# Shaping a nanobody against an anti-sigma factor antagonist

The surface this nanobody covers is a mostly helical patch on a bacterial anti-sigma factor antagonist, with hydrophobic side chains lying among serines and charged residues. All structures and binding effects described here are computed, and none has been measured.

Target sequence: MLNGDSIMEEKQINFTEKDINEVTVMCIKDERLDSRISHLYKQEFVKMKDAGIHDVVVDLSDVDFIDSSGLGSLLLGRRLFTADEGDLRIVGAHEKVSKMFEIAKLDRVFEFFDDLDSAVESFNEADV

Starting nanobody: EVQLVESGGGLVQAGGSLRLSCVASGITISNHIMAWYRQPPGNERDWVATIIEDFPTYADSVKGRFTVSRDNAKNTLYLQMNSLEPEDTATYYCWDLDSDIWGQGTLVTVSS

Predicted structure:
């Protein structure tokens, strides 16, 4: 999280991050994931990749709106993590946000989960 | 005001190629999710292709024959259509997700 005490000409992002069973969970707290802040989320995904993080769940349960730039930021994150044999998986997308993924034809690109435990455990499924 | 204007449609023989253009005005389309749809005569609009930054997706019926791309400097979306078939005959529309604006359409007719 960027420190909000300095003079800022642009928007800040608001998210929390935690590790569950070696999966990084990013809970986005911004109500709108749009062109105003999507570039900052792209920067965060790059930082995660540079830190060796590649199994990521993004929790969208607090997100009420997403546009092309927001969707593009999530797609960038997924490409970064799949390049390291990981993934970016989605939990908590509400009906309006889920519809945007469908309209953008990203519903078959991302994996979606109803709850956090299922999303985290999906990284433990092995090829047999 | 946001406008999308398609061009490049016409009559082409089966097996031929066409390149459609969609020029955007009133918005800058860089980072926008954009798509091509088509409406065959007497039918509903069908999705053809979507582009997200540099990541394209295609309907199964056009995969391998059509290529979507964009030129951000010209604020233009393209659809290169190769190996055209009579079933590709339709009015082709470009669409911008964020503005939910459609172009007027450009007619493509593929003769046998």
């Amino acid at each position: 999280m960027l420190n909000g005490d300095s003079i800022m000409e642009e928007k800040q992002i608001n998210f929390t991050e935690k590790d569950i069973n070696e999966v990084t969970v990013m809970c986005i707290k911004d109500e709108r994931l749009d062109s105003r802040i999507s570039h900052l989320y792209k920067q965060e995904f790059v930082k995660m990749k540079d830190a060796g993080i590649h199994d990521v769940v993004v929790d969208l349960s607090d997100v009420d709106f997403i546009d092309s730039s927001g969707l593009g930021s999530l797609l960038l994150g997924r490409r970064l993590f799949t390049a390291d044999e990981g993934d970016l998986r989605i939990v908590g997308a509400h009906e309006k946000v889920s519809k945007m993924f469908e309209i953008a034809k990203l519903d078959r690109v991302f994996e979606f989960f109803d709850d956090l435990d299922s999303a985290v455990e999906s990284f433990n499924e092995a090829d047999v | 005001e946001v406008q999308l204007v398609e061009s490049g449609g016409g009559l082409v023989q089966a097996g031929g190629s066409l390149r459609l253009s969609c020029v955007a005005s009133g918005i800058t389309i860089s980072n926008h999710i954009m798509a091509w749809y088509r409406q065959p005569p007497g039918n509903e609009r069908d999705w053809v292709a979507t582009i997200i930054e540099d990541f394209p997706t295609y309907a199964d019926s056009v995969k391998g024959r059509f290529t979507v791309s964009r030129d951000n400097a010209k604020n233009t979306l393209y659809l290169q259509m190769n190996s055209l078939e009579p079933e590709d005959t339709a009015t082709y529309y470009c669409w911008d997700l964020d503005s939910d604006i459609w172009g007027q359409g450009t007619l493509v007719t593929v003769s046998s």

Residues are numbered sequentially along each chain, without an antibody numbering scheme. Each variant is built on and compared with the parent, the best design so far. Mutations are always in the nanobody.

## 1. I52D

Q: Ile52, in CDR2, packs against the target's Leu75 and Leu106. What happens when it becomes aspartate?

A: Predicted affinity falls sharply, and no reliable pose emerges. Burying a charge against leucines is probably too costly.

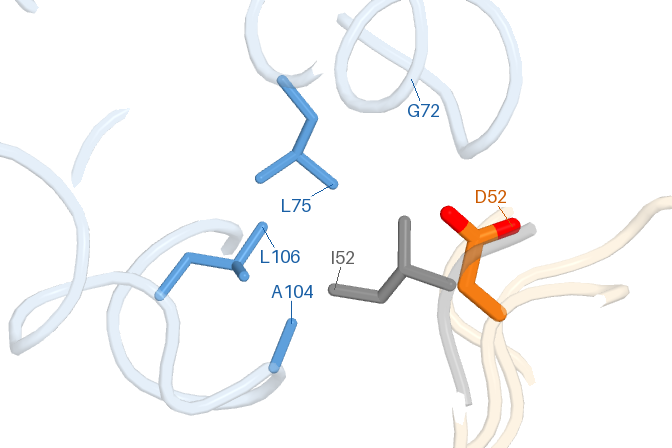
I52D near the target's Leu75 and Leu106, with the old side chain gray, the new one orange and target residues blue. Each close-up shows one of several predicted models, with close polar atoms joined by dashes; a bond that most other predictions lack is treated as absent in the text.

## 2. I52F

Q: How does phenylalanine fare in place of Ile52, against the same leucines?

A: The variant ranks worse. Phe52 contacts the target's Gly72 and Leu75 but not Leu106, and the nanobody's Leu97 loses the target's Ile103 and Ala104. The ring may be too bulky, shifting the rest of the interface.

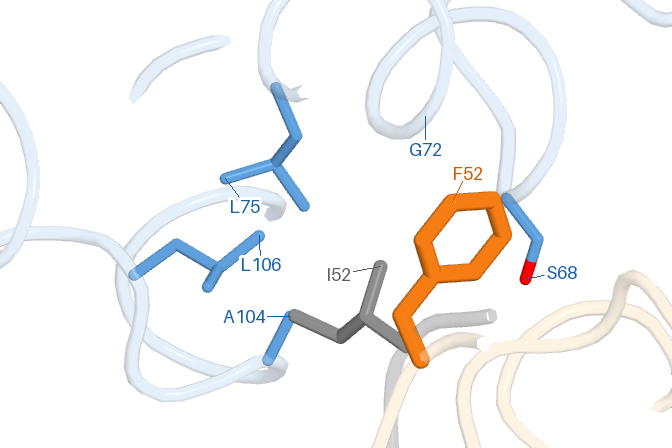
I52F with the target's Gly72, Leu75 and Leu106.

## 3. I33W and I52V

Q: Ile33, in CDR1, packs on the target's Ser68, Leu71 and Ala104, and its backbone hydrogen-bonds to Ser68. What if it becomes tryptophan while Ile52, beside the target's Leu75 and Leu106, becomes valine?

A: Predicted affinity is much lower, with no dependable placement on the target. Tryptophan could overcrowd its site, but this variant alone cannot separate the mutations.

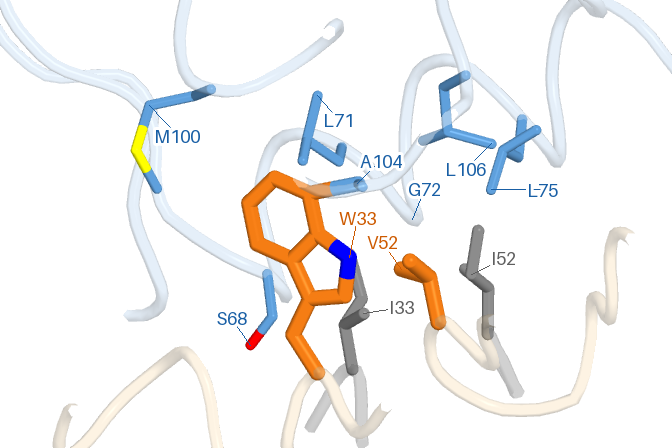
I33W and I52V among the target's Ser68, Leu71, Leu75, Ala104 and Leu106.

## 4. I29F and N31A

Q: In CDR1, Ile29 has no stable target contact and Asn31 only grazes the target's Ser68 and Ser69. What do phenylalanine and alanine do here?

A: The pair is predicted to boost binding, and this variant becomes the parent. Phe29 still makes no lasting contact and Ala31 grazes the same serines, so the contacts explain neither the gain nor which mutation supplies it.

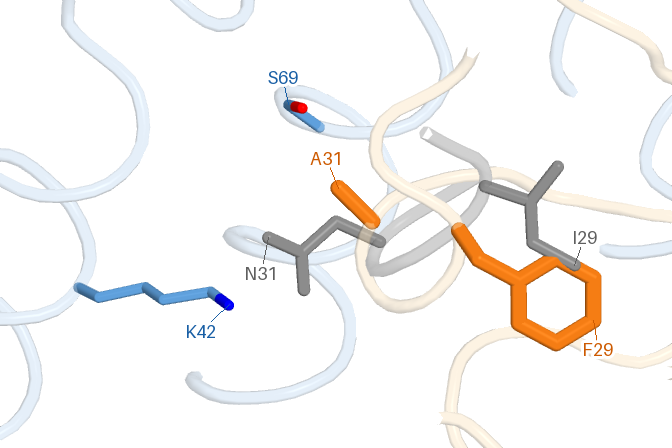
I29F and N31A with the target's Lys42 and Ser69.

## 5. T57S and W95Y

Q: Thr57, in CDR2, brushes the target's Lys105, while Trp95, in CDR3, rests on its Ile103. What follows from changing them to serine and tyrosine?

A: The variant ranks far worse and has no trustworthy pose. A smaller, more polar ring may cover Ile103 poorly, though the serine could also contribute.

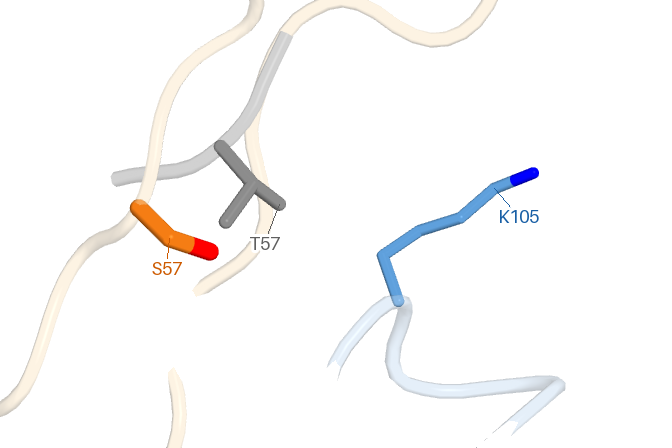
T57S beside the target's Lys105.

## 6. F55L

Q: Phe55, in CDR2, lies against the target's Leu75 and Val109. How does leucine compare?

A: Predicted affinity is lower. Leu55 keeps Leu75 but loses Val109, suggesting that the ring's reach is useful. The nanobody's Lys63 also comes near the target's Arg108, a potentially repulsive pairing.

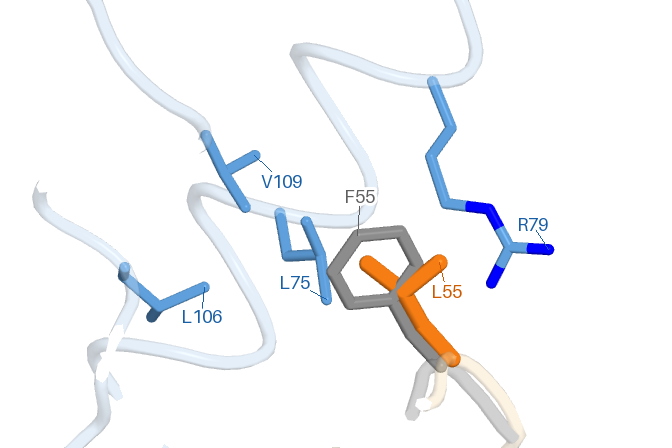
F55L with the target's Leu75, Arg79, Leu106 and Val109.

## 7. I52V

Q: What does valine alone do in place of Ile52, which packs on the target's Leu75 and Leu106?

A: Predicted affinity rises, and I52V is carried forward. Val52 holds both leucines, and the nanobody's Phe55 now reaches Leu106 too. A smaller hydrophobic residue may let the loop settle more snugly. This points to Trp33 as the likely problem in variant 3, although that parent was different.

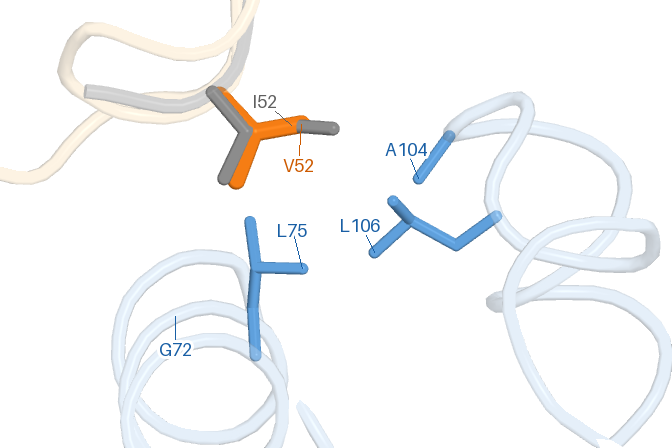
I52V with the target's Gly72, Leu75, Ala104 and Leu106.

## 8. T57L

Q: Thr57 has only a glancing contact with the target's Lys105. What is the effect of leucine?

A: This variant is superior by the score and becomes the parent. Leu57 packs on Lys105, plausibly along the lysine's nonpolar stem. The neighbors rearrange: the nanobody's Thr50 loses its packing on Lys105, and Phe55 trades the target's Leu106 and Val109 for Arg79. Contact with Val109 therefore seems dispensable.

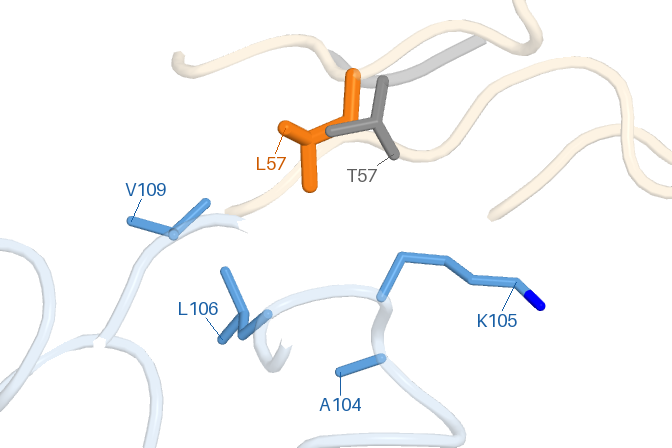
T57L with the target's Ala104, Lys105, Leu106 and Val109.

## 9. T50Y

Q: Thr50, in CDR2, now just skims the target's Ala104 and Lys105. What happens with tyrosine?

A: The mutation is predicted to diminish binding greatly, and the pose becomes uncertain. A light contact need not mean spare room, and the ring probably does not fit.

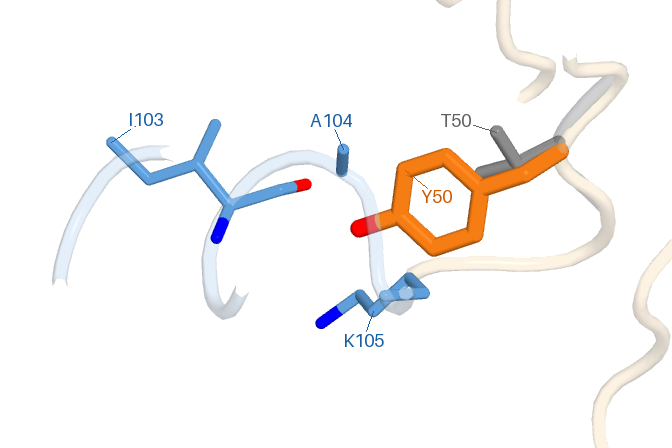
T50Y laid onto the parent's pose, near the target's Ile103, Ala104 and Lys105.

## 10. D98S

Q: Asp98, in CDR3, packs on the target's Ser68 and hydrogen-bonds to its backbone and side chain, but sits near the like-charged Asp67. How does serine fare?

A: Predicted affinity falls steeply. Ser98 has no stable contact, and the nanobody's Ile33 loses its hydrogen bond to Ser68 and its packing on Leu71. The nanobody's Val52 shifts from Leu106 to Leu71, while Leu57 picks up Leu106. Asp98's hydrogen bonds apparently outweigh any repulsion.

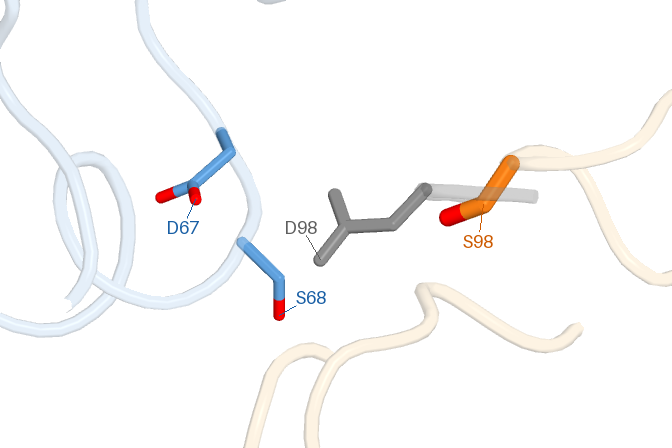
D98S beside the target's Asp67 and Ser68.

## 11. D98L

Q: What if leucine, similar in shape but nonpolar, replaces Asp98 against the target's Ser68?

A: The variant is far inferior by the score. Leu98 merely brushes the target's Asp67, and the nanobody's Ile33 again loses its bond to Ser68. New packing of Phe55 on the target's Leu76 and of Leu57 on its Leu106 does not compensate. Leucine's inability to hydrogen-bond through its side chain is a likely cause.

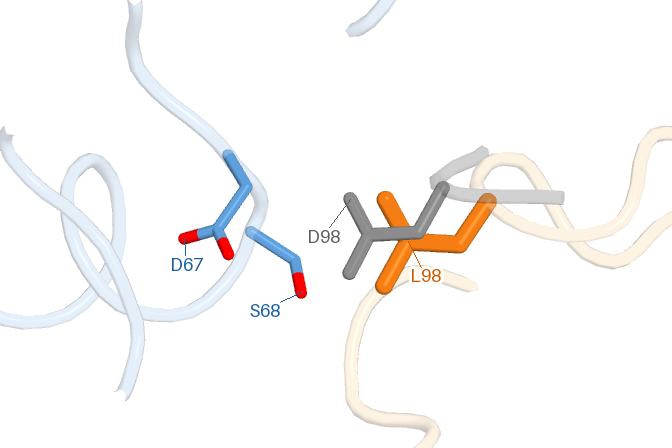
D98L next to the target's Asp67 and Ser68.

## 12. A31L and D98S

Q: Ala31 grazes the target's Ser68 and Ser69, and Asp98 hydrogen-bonds to Ser68. How do leucine at 31 and serine at 98 perform together?

A: They rank far worse. Leu31 only skims the target's Ser35, Asp67, Ser68 and Ser69, Ser98 holds no contact, and the nanobody's Ile33 loses its hydrogen bond. D98S is very costly alone, so it could account for the result.

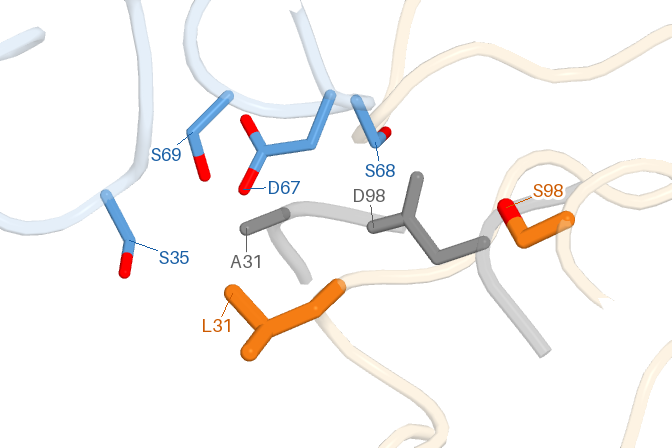
A31L and D98S with the target's Ser35, Asp67, Ser68 and Ser69.

## 13. E53W and D98Y

Q: Glu53, in CDR2, forms a salt bridge with the target's Lys42, while Asp98 engages its Ser68. What do tryptophan and tyrosine do in their places?

A: Predicted affinity is far lower. Trp53 packs on Lys42 and Gly72 without the salt bridge, and Tyr98 hardly meets Asp67 and Ser68. The nanobody's Ile33 loses its hydrogen bond, and Leu97 leaves the target's Ile103 and Ala104. Losing Asp98 may be explanation enough, leaving tryptophan's effect unknown.

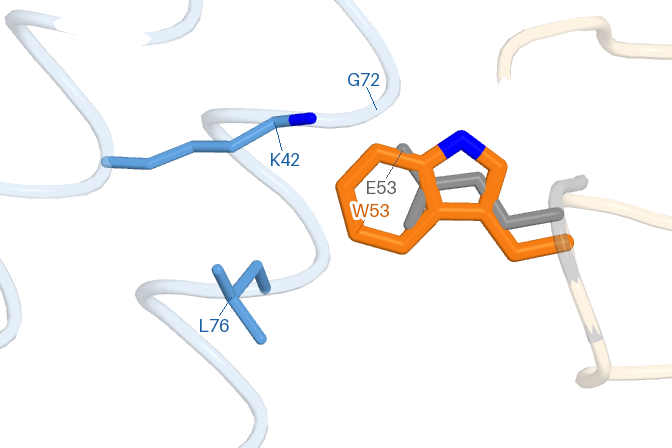
E53W with the target's Lys42, Gly72 and Leu76.

## 14. L57M and D98G

Q: Leu57 rests on the target's Lys105, and Asp98 bonds to its Ser68. What comes of methionine at 57 with glycine at 98?

A: The combination is predicted to diminish binding severely. Met57 packs on the target's Leu106 and Val109 instead, and the nanobody's Val52 loses Leu106. Gly98 makes no lasting contact, and Ile33's hydrogen bond disappears. This resembles the other Asp98 replacements, so methionine cannot be judged separately.

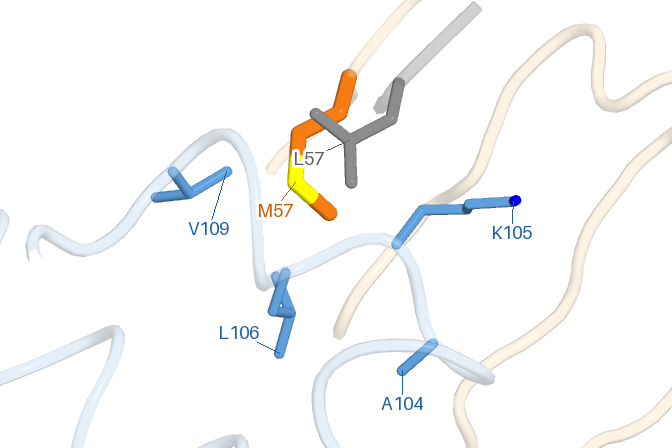
L57M with the target's Lys105, Leu106 and Val109.

## 15. L97M

Q: Leu97, in CDR3, packs on the target's Met100, Ile103 and Ala104. How does methionine compare?

A: Predicted affinity is about the same, and the parent keeps leucine. Met97 retains those contacts and adds the target's Ser68 and Leu71. The cost of ordering a more flexible side chain may cancel the extra packing.

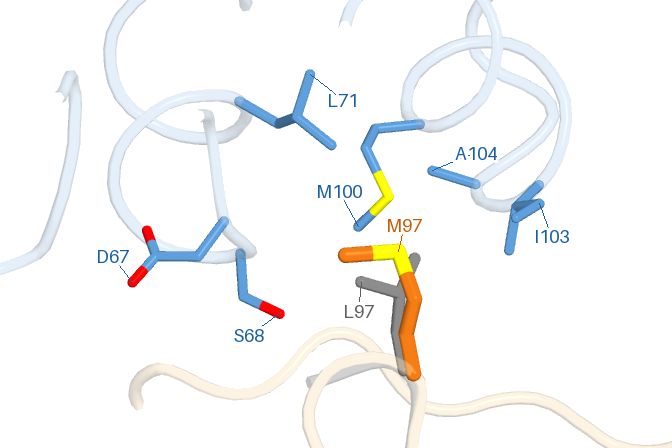
L97M among the target's Ser68, Leu71, Met100, Ile103 and Ala104.

## 16. T50A and E53D

Q: Thr50 lightly touches the target's Ala104 and Lys105, and Glu53 pairs with its Lys42. What happens when they shorten to alanine and aspartate?

A: Predicted affinity falls. Asp53 keeps the salt bridge, while Ala50 grazes only Ala104. Either poorer bridge geometry or the lost touch on Lys105 could be responsible.

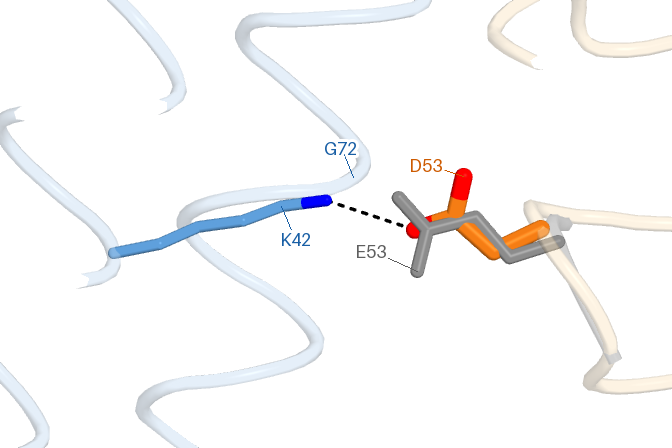
E53D with the target's Lys42 and Gly72.

## 17. D98N

Q: Asp98 hydrogen-bonds to the target's Ser68 beside Asp67. What does asparagine, its neutral counterpart, do?

A: The variant ranks far worse. Asn98 has no stable contact, and the nanobody's Ile33 loses its bond to Ser68. CDR2 shifts too: Val52 swaps the target's Leu106 for Leu71, Glu53 meets Gly72, Phe55 meets Leu76, and Asp54 loses its salt bridge to Arg79. The carboxylate itself seems to matter, perhaps because Ser68 begins a helix, where exposed backbone NH groups welcome a negative charge.

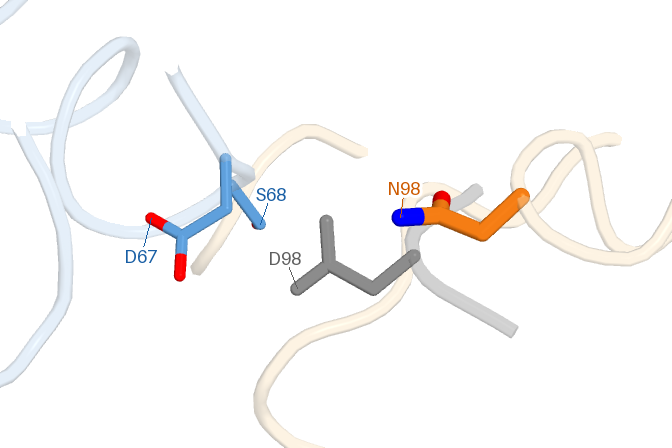
D98N near the target's Asp67 and Ser68.

## 18. T50A and W95I

Q: Thr50 skims the target's Ala104 and Lys105, and Trp95 covers its Ile103. How do alanine at 50 and isoleucine at 95 fare?

A: Predicted affinity is much lower, and no reliable pose is found. Variant 16 keeps a pose despite T50A, so suspicion falls on losing the broad tryptophan ring, although Trp95 is never changed alone.

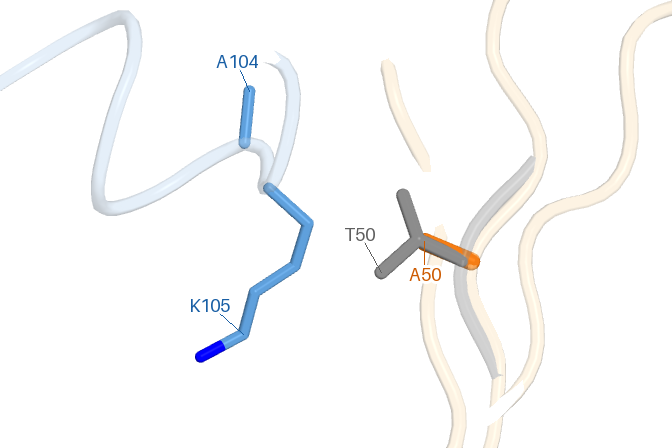
T50A laid onto the parent's pose, beside the target's Ala104 and Lys105.

## What this target wants

The best design is variant 8, carrying I29F, N31A, I52V and T57L. It ranks far better than the start, and its interface is predicted with confidence.

Final nanobody: EVQLVESGGGLVQAGGSLRLSCVASGITFSAHIMAWYRQPPGNERDWVATIVEDFPLYADSVKGRFTVSRDNAKNTLYLQMNSLEPEDTATYYCWDLDSDIWGQGTLVTVSS

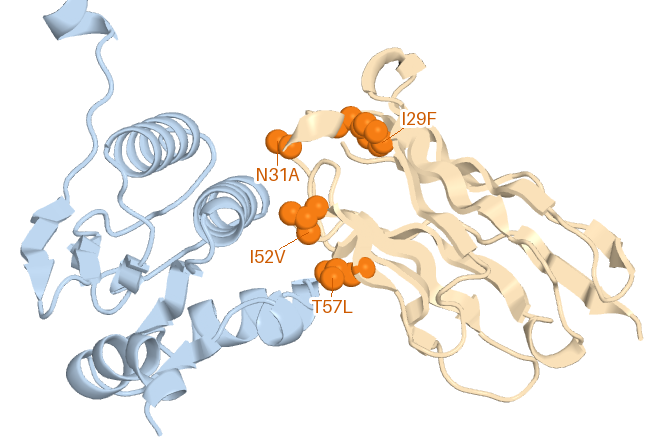
The final complex, with the target pale blue, the nanobody pale orange and side chains that differ from the start as orange spheres.

The predictions favor keeping the nanobody's Asp98 against the target's Ser68, despite the nearby Asp67. Every replacement tried also removes Ile33's backbone hydrogen bond to that serine.

On the target's hydrophobic surface, they favor nonpolar side chains of the appropriate size: a compact valine at 52 against Leu75 and Leu106, phenylalanine at 55 against Leu75 and Arg79, and leucine or methionine at 97 against Met100, Ile103 and Ala104. Leucine at 57 joins the framework's Trp47 on the target's Lys105. Ile33 and Trp95 appear worth keeping, though the evidence comes from paired mutations.

The nanobody's Glu53 and Asp54 meet the target's Lys42 and Arg79 with complementary charges, but neither is tested alone. Phe29 and Ala31 are favored as a pair, for reasons the contacts do not reveal.

The predictions argue against replacing Asp98, putting aspartate or phenylalanine at 52, shrinking Phe55 to leucine, and adding a large ring at 50 or, probably, at 33.